Student: The target is an XRE family transcriptional regulator from Bacillota: MISYKPFQKLLIDRDIKKQELLKLTGISSATMAKLNTNEYVSLEVIDKICSVLNCQPGDLLEHIPEQNDR

The starting antibody Fv, numbered sequentially along each chain, is: VH: QVQLVESGGGLVKPGGSLRLSCAASGFSFKRYQMTWIRQAPGQGLEWVSYIFPFGGVAYYADSVKGRFTISRDNAKNSLFLQMNSLRVEDTAVYYCAREGFGNFGFVWGQGTTVTVSS VL: DIQMTQSPSSLSASVGDRVTITCRASQSVYKWLNWYQQKPGKAPKLLIYAAENLASGVPSRFSGSGSGTDFTLTISSLQPEDFATYYCQQHKLLSTTTFGQGTRLEIK

The two are predicted to dock like this:
Amino acid sequence: MISYKPFQKLLIDRDIKKQELLKLTGISSATMAKLNTNEYVSLEVIDKICSVLNCQPGDLLEHIPEQNDR
Amino acid sequence: QVQLVESGGGLVKPGGSLRLSCAASGFSFKRYQMTWIRQAPGQGLEWVSYIFPFGGVAYYADSVKGRFTISRDNAKNSLFLQMNSLRVEDTAVYYCAREGFGNFGFVWGQGTTVTVSS
Amino acid sequence: DIQMTQSPSSLSASVGDRVTITCRASQSVYKWLNWYQQKPGKAPKLLIYAAENLASGVPSRFSGSGSGTDFTLTISSLQPEDFATYYCQQHKLLSTTTFGQGTRLEIK
């Protein structure tokens, strides 16, 4: 699965309010809700966030491997 | 290959107006936050304004709020600073800059000189 | 706003000296601090980003350290081309950025 915990940490570390980010990126509150619950979003959303935060996709997300053999 | 070229500086009397322009090339201008930074003669760097790529949300230094307006034309790869009600304290070299996050650093133009004097 | 205070305001040093310049933020900027070098008549040049990372093409004698409120730029062995003014910049906030007042490094 994909986790957006790196994105959430980045917002906290930079003191960025989610409502401000919505304004700056033009993404919807519904899309923000998906980021908050680790649901999939389009790469266009990731691209917009990277453009506003001036960062790379790897700063926003991480892969969490499935535990099939545990 | 990234270039930023400022223009529109000059001599103006207090209370007057100037419009600065910055022509950008060599990068996807519409995707970047753009910035004006100024430096008064013999002094340090002072941030003036940001403008964000989507929606064009802008932020200003307190010293220029209500007098200066930043804008951009993404079709023409151009950044602007409309400066109204100019004061002697606004005398500076004005730099256009593309914002970088960590890995890219700022790309600065050569600057354009604004002199506000009677 | 986050205020940035550099120390010293100016210093004189000789080629080969180790030089240290400090920057203090009025509140935590985490690691979001840049260092710039500026020579007379030129635009500033990025030296260090995110407190400790060397910008492309910057000599390894430059280094940065610190986090939170206290940051240091170090030049391990001063070269003739290093005489310039140095600025720190907080890059934490989206709505504003602030530069230190500058540190002028002169030849002794």

Tutor: Every structure here is computed, as is every verdict on whether a mutation strengthens, weakens or maintains binding; none is measured.

Student: With H: and L: marking heavy and light chains, and target residues unprefixed, the first candidate combines H:F54→Y and H:F101→Y. What do these positions touch, and what happens?

Tutor: H:F54, in CDR-H2, rests against T25, K48, S51 and V52; H:F101, in CDR-H3, against N54 and C55. The candidate scores level with the start, which remains our template, the best design so far. H:Y54 keeps only T25 and K48, while H:P53 picks up V52 and H:Y101 adds Q56. Losses and gains may cancel.

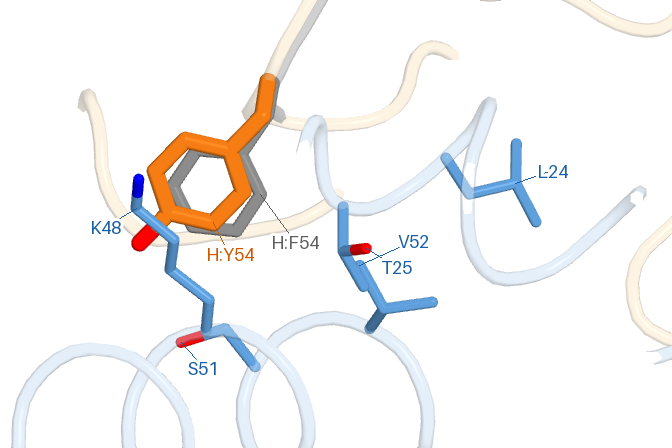
H:F54→Y beside L24, T25, K48, S51 and V52, with the old side chain gray, the new one orange and target residues blue. Throughout, dashed lines are the polar contacts of just the one model drawn; the text follows the consensus of the predictions, so the two can differ.

Student: What about L:H91→D, in CDR-L3, where the histidine only grazes R14?

Tutor: It scores far below the template, and no reliable bound arrangement emerges. So faint a contact cannot explain that; perhaps aspartate unsettles the antibody's own loop.

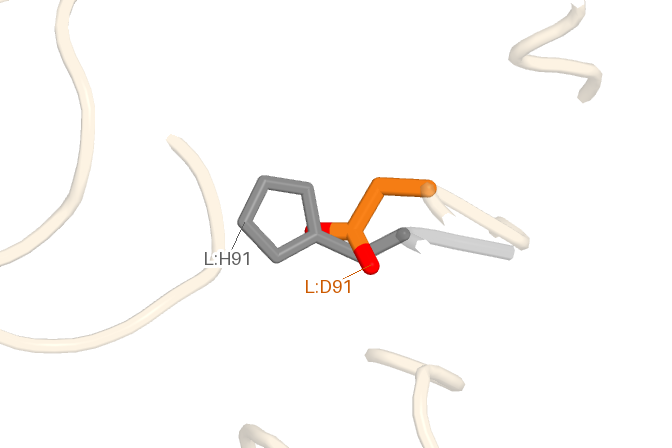
L:H91→D overlaid on the earlier design's pose, with no target residue near enough to draw.

Student: In CDR-L1, L:Y30 lies against D13, and L:W32 against L10 and R14. How do L:Y30→S and L:W32→Y fare together?

Tutor: The pair is superior by the score and enters the template. L:S30 just brushes D13. L:Y32 gives up L10, stays against R14 and hydrogen-bonds to D13, while L:K92 gains a salt bridge to D15. Smaller, polar side chains may suit this charged patch, though neither mutation can be credited alone.

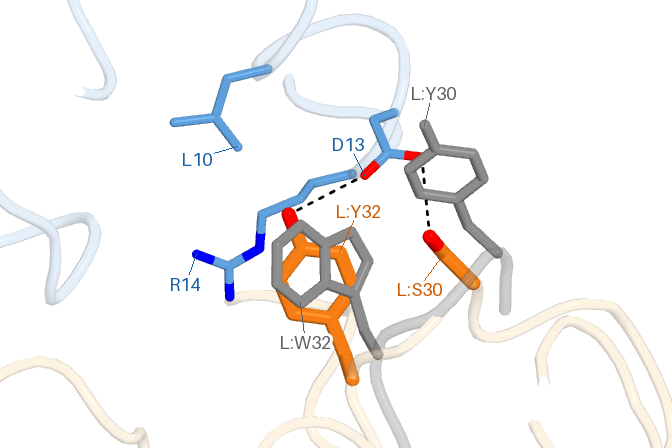
L:W32→Y and L:Y30→S with L10, D13 and R14.

Student: And L:S30→D, replacing that serine at the edge of D13?

Tutor: The predicted effect is negative. Aspartate still hardly meets D13, and the bridge from L:K92 to D15 disappears. Another negative charge is probably unwelcome near these target aspartates.

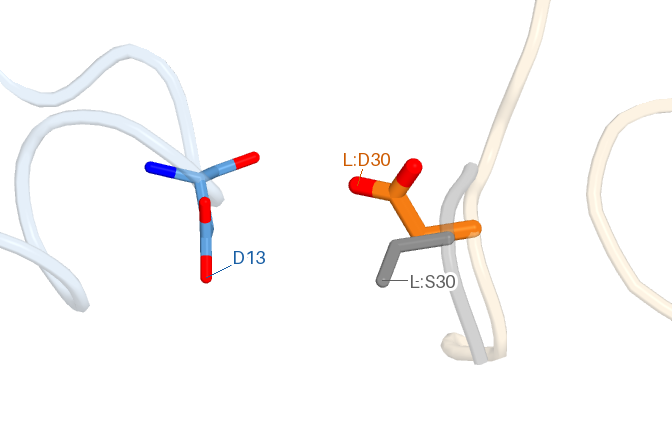
L:S30→D next to D13.

Student: H:R31, in CDR-H1, forms a salt bridge with D47. What does H:R31→L do?

Tutor: It is expected to hurt. Leucine merely skims S51, and although H:F101 gains a backbone hydrogen bond to N54, that apparently cannot replace the charge pairing on the target's helix.

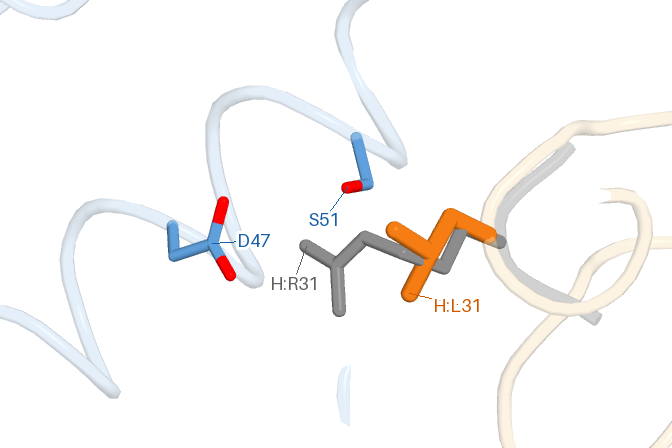
H:R31→L with D47 and S51.

Student: How about H:Y59→L? That CDR-H2 tyrosine hydrogen-bonds to E20.

Tutor: This candidate is far inferior by the score, and its placement on the target is too uncertain to read contacts from. Leucine has no hydroxyl to offer E20, a plausible cause, though losing the ring could matter too.

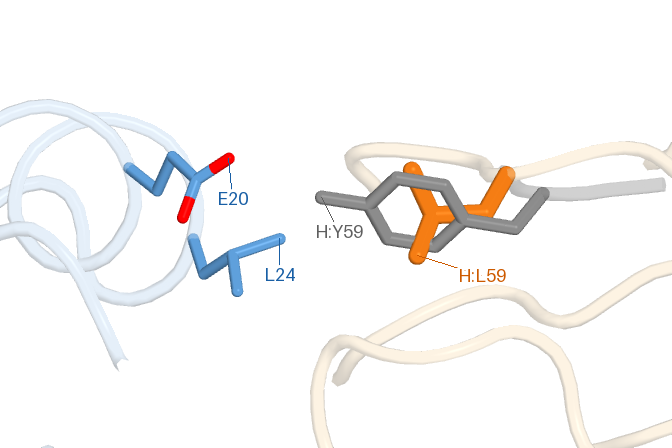
H:Y59→L with E20 and L24.

Student: H:G55, also in CDR-H2, makes no consistent contact with the target. What comes of H:G55→M?

Tutor: The predicted effect is large and positive, so methionine joins the template. It settles against L24 and G26, where a helix gives way to a loop. A long, flexible, nonpolar side chain likely covers surface that glycine leaves bare.

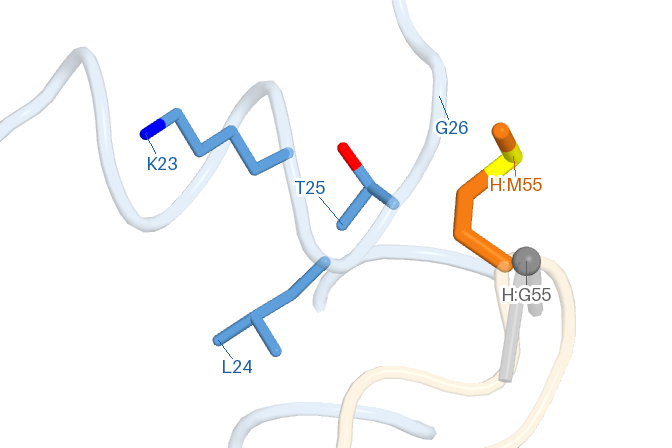
H:G55→M with K23, L24, T25 and G26.

Student: In this template, H:F101 rests on N54 and Q56. What about H:F101→Y alone?

Tutor: The score is essentially unchanged, and we keep phenylalanine. Tyrosine adds C55, and H:E99 now leans on N54, but this loop of the target seems indifferent to the hydroxyl.

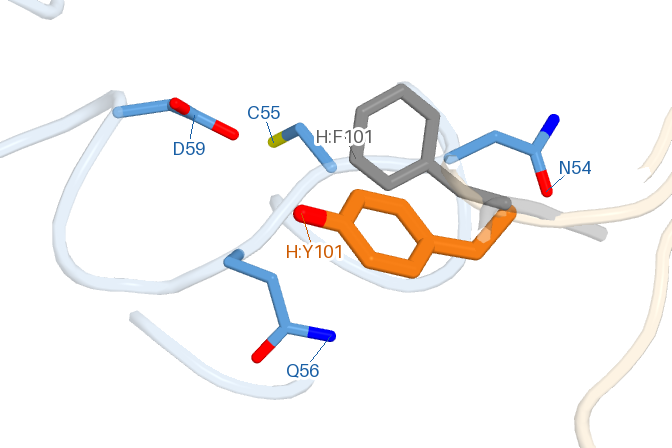
H:F101→Y with N54, C55, Q56 and D59.

Student: H:E99, in CDR-H3, only just reaches N54. How does H:E99→P compare?

Tutor: The predicted effect is neutral, so the template stands. Proline and H:F104 both press against N54, and L:Y32 against D13, but H:Q33 and H:F101 lose their respective hydrogen bond and packing with N54. This looks like an even exchange.

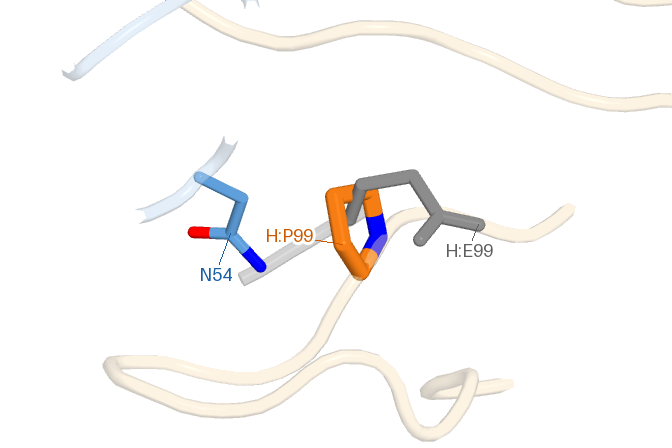
H:E99→P beside N54.

Student: Suppose H:E99→P comes with L:N53→S, at a CDR-L2 position lacking any stable target contact?

Tutor: That scores on a par with the template, and neither mutation is kept. The same exchange occurs, plus a backbone hydrogen bond from H:N103 to N54. L:S53 stays out of the interface, which may be why it adds nothing evident.

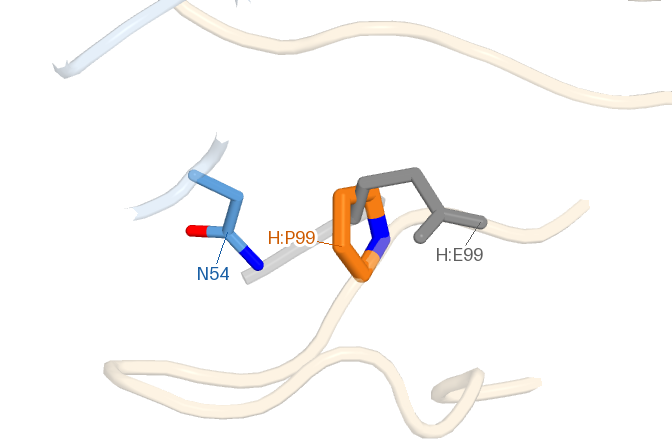
H:E99→P and the target's N54.

Student: Next is H:R31→W with L:L94→A. The arginine pairs with D47, and the CDR-L3 leucine nestles against I16 and L53.

Tutor: Together they are expected to hurt considerably. Tryptophan lies on D47 and K48 without a salt bridge, and alanine retains I16 but misses L53. Lost charge pairing fits the earlier result at H:31, and reduced hydrophobic contact may add to it, but their shares cannot be separated.

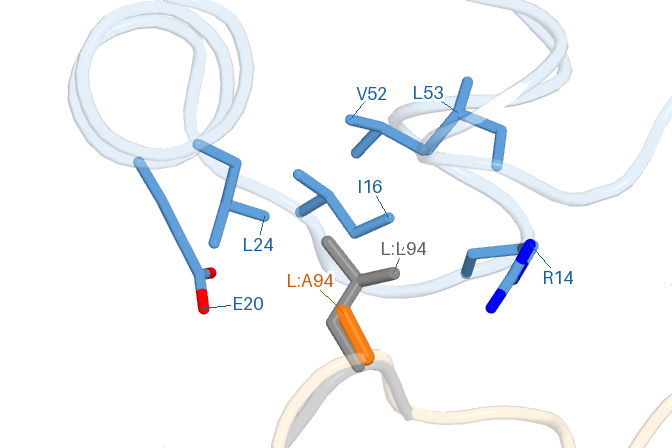
L:L94→A with R14, I16, E20, L24, V52 and L53.

Student: What about H:N103→G with L:H91→D? H:N103, in CDR-H3, has no lasting contact, while L:H91 now makes a backbone hydrogen bond to R14.

Tutor: The candidate scores below the template. Glycine grazes N54, H:E99 rests on it, and L:D91 preserves the backbone bond, so the contacts don't explain the decline. Both candidates carrying L:D91 lose ground, which casts suspicion on the aspartate, although glycine may contribute here.

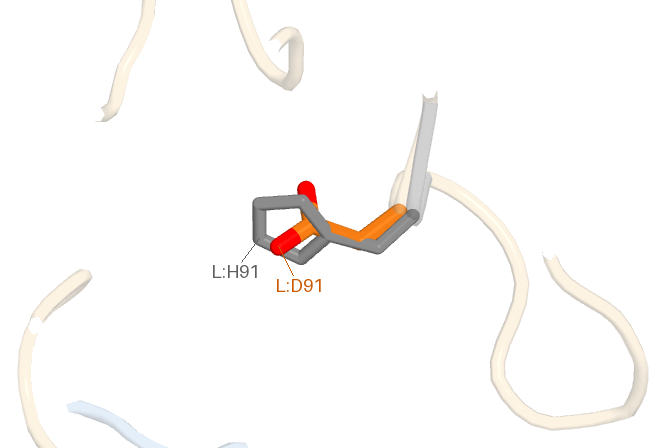
L:H91→D, with no target residue within drawing range.

Student: H:Q33, in CDR-H1, hydrogen-bonds to N54, and H:F54 covers K48, S51 and V52. What follows from H:Q33→N with H:F54→Y?

Tutor: The combination is inferior by the score. The shorter H:N33 bonds to the backbone of V52 instead, while H:Y54 keeps its neighbors and hydrogen-bonds to S51. H:Y59 gains L24, and H:F104 replaces H:F101 against N54. The cause is unclear, since earlier candidates tolerate both H:Y54 and loss of the H:Q33 bond. New hydrogen bonds need not improve predicted binding.

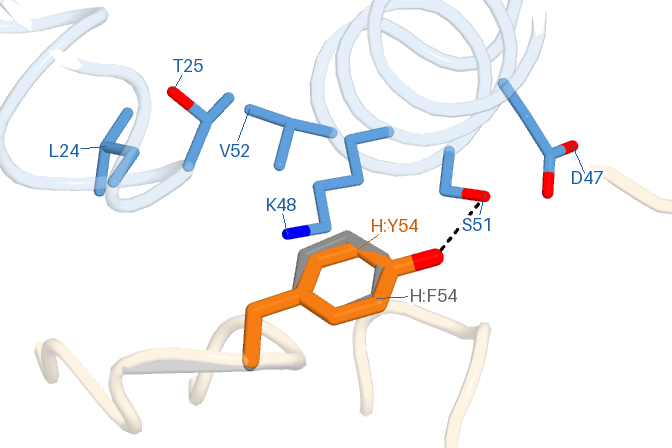
H:F54→Y with L24, T25, D47, K48, S51 and V52.

Student: And H:M55→N with H:E99→N, where methionine sits on L24 and G26 and glutamate brushes N54?

Tutor: Their predicted effect is negative. H:N55 trades that packing for a hydrogen bond to the backbone of K23, H:N99 still scarcely meets N54, and H:F101 slips off N54. Losing nonpolar cover over L24 is a likely cost, though the second mutation may share the blame.

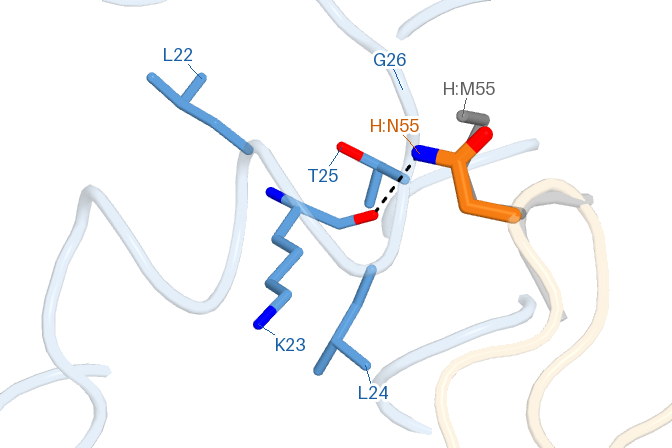
H:M55→N with L22, K23, L24, T25 and G26.

Student: H:F106, in CDR-H3, has no regular contact with the target. What does H:F106→A do?

Tutor: It scores about even with the template, which stays as it is. Alanine also makes no steady contact, and L:L94 picks up E20. The ring appears to contribute little to predicted binding.

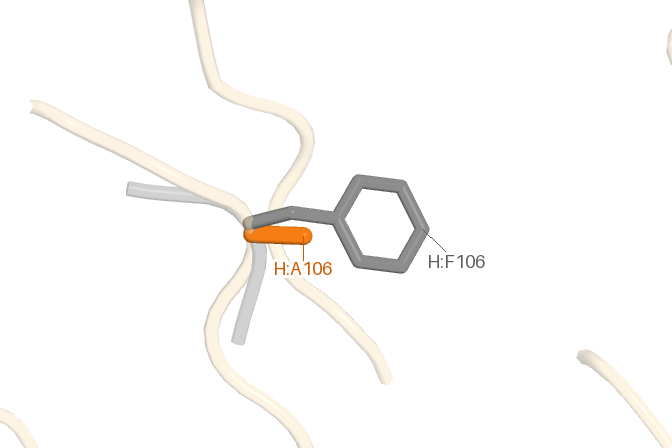
H:F106→A, with no target residue close enough to show.

Student: How about H:F101→N, replacing the ring that lies on N54 and Q56?

Tutor: It is expected neither to help nor to hurt, and is not adopted. Asparagine only skims N54, C55 and Q56. With phenylalanine, tyrosine and asparagine scoring alike, close packing here seems optional.

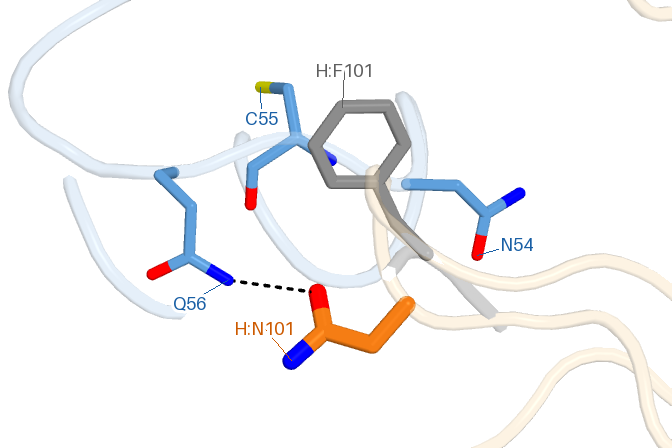
H:F101→N with N54, C55 and Q56.

Student: What of H:M55→L with L:S30→G? Methionine contacts L24 and G26, and in this template the serine hydrogen-bonds to D13.

Tutor: This pair scores below the template. Leucine keeps G26 but loses L24, which H:Y59 now touches, and glycine has no steady hold on the target. Leucine's shorter, branched shape or the missing serine hydroxyl could be responsible, or both.

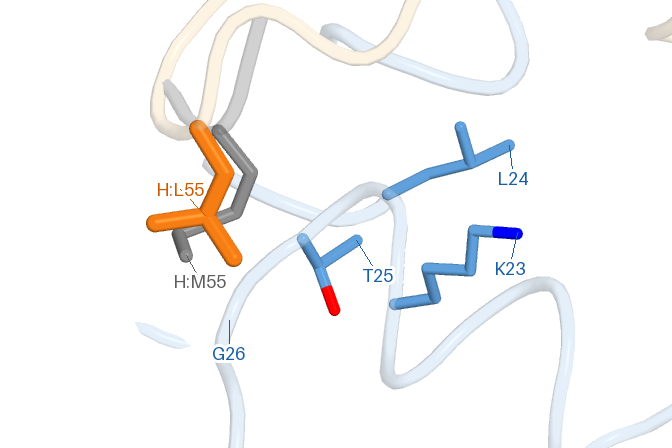
H:M55→L with K23, L24, T25 and G26.

Student: Which design comes out best overall?

Tutor: The template carrying L:Y30→S, L:W32→Y and H:G55→M. It scores far above the start, and its interface is predicted with confidence: VH: QVQLVESGGGLVKPGGSLRLSCAASGFSFKRYQMTWIRQAPGQGLEWVSYIFPFMGVAYYADSVKGRFTISRDNAKNSLFLQMNSLRVEDTAVYYCAREGFGNFGFVWGQGTTVTVSS VL: DIQMTQSPSSLSASVGDRVTITCRASQSVSKYLNWYQQKPGKAPKLLIYAAENLASGVPSRFSGSGSGTDFTLTISSLQPEDFATYYCQQHKLLSTTTFGQGTRLEIK

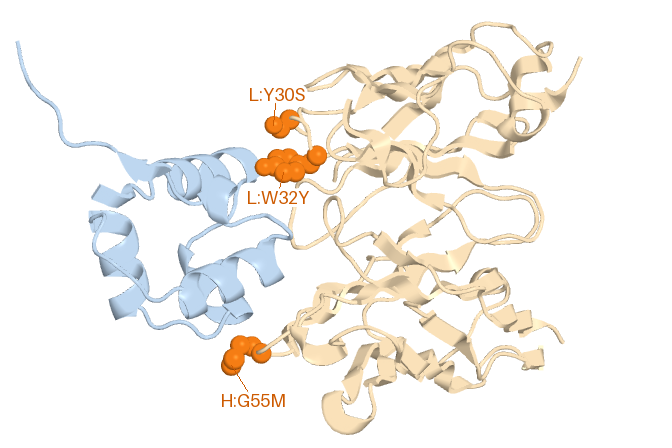
The final complex, with the target pale blue, the binder pale orange and side chains differing from the start as orange spheres.

Student: So what does this target want from a binder?

Tutor: The predictions favor nonpolar coverage of its helices, flanked by matching polar partners. H:F52, H:F54 and H:V57 cover the surface around L24 and V52, while long, flexible H:M55 extends that cover to G26, the clearest single gain. L:L94 supplies hydrophobic bulk against I16 and L53, though it was only changed as part of a pair.

Around these, the predictions favor a positive H:R31 for D47 and a hydrogen-bonding tyrosine at H:59 for E20. Near D13 and R14, they prefer L:S30 and L:Y32 together over the larger original rings, with L:H91 and L:K92 making backbone hydrogen bonds to R14. H:Q33 bonds to N54, but that bond appears replaceable, and H:99, H:101 and H:106 tolerate some substitution.

They argue against aspartate at L:30 or L:91, nonpolar replacements for H:R31, leucine at H:59 and, less certainly, shorter side chains at H:55 or L:94.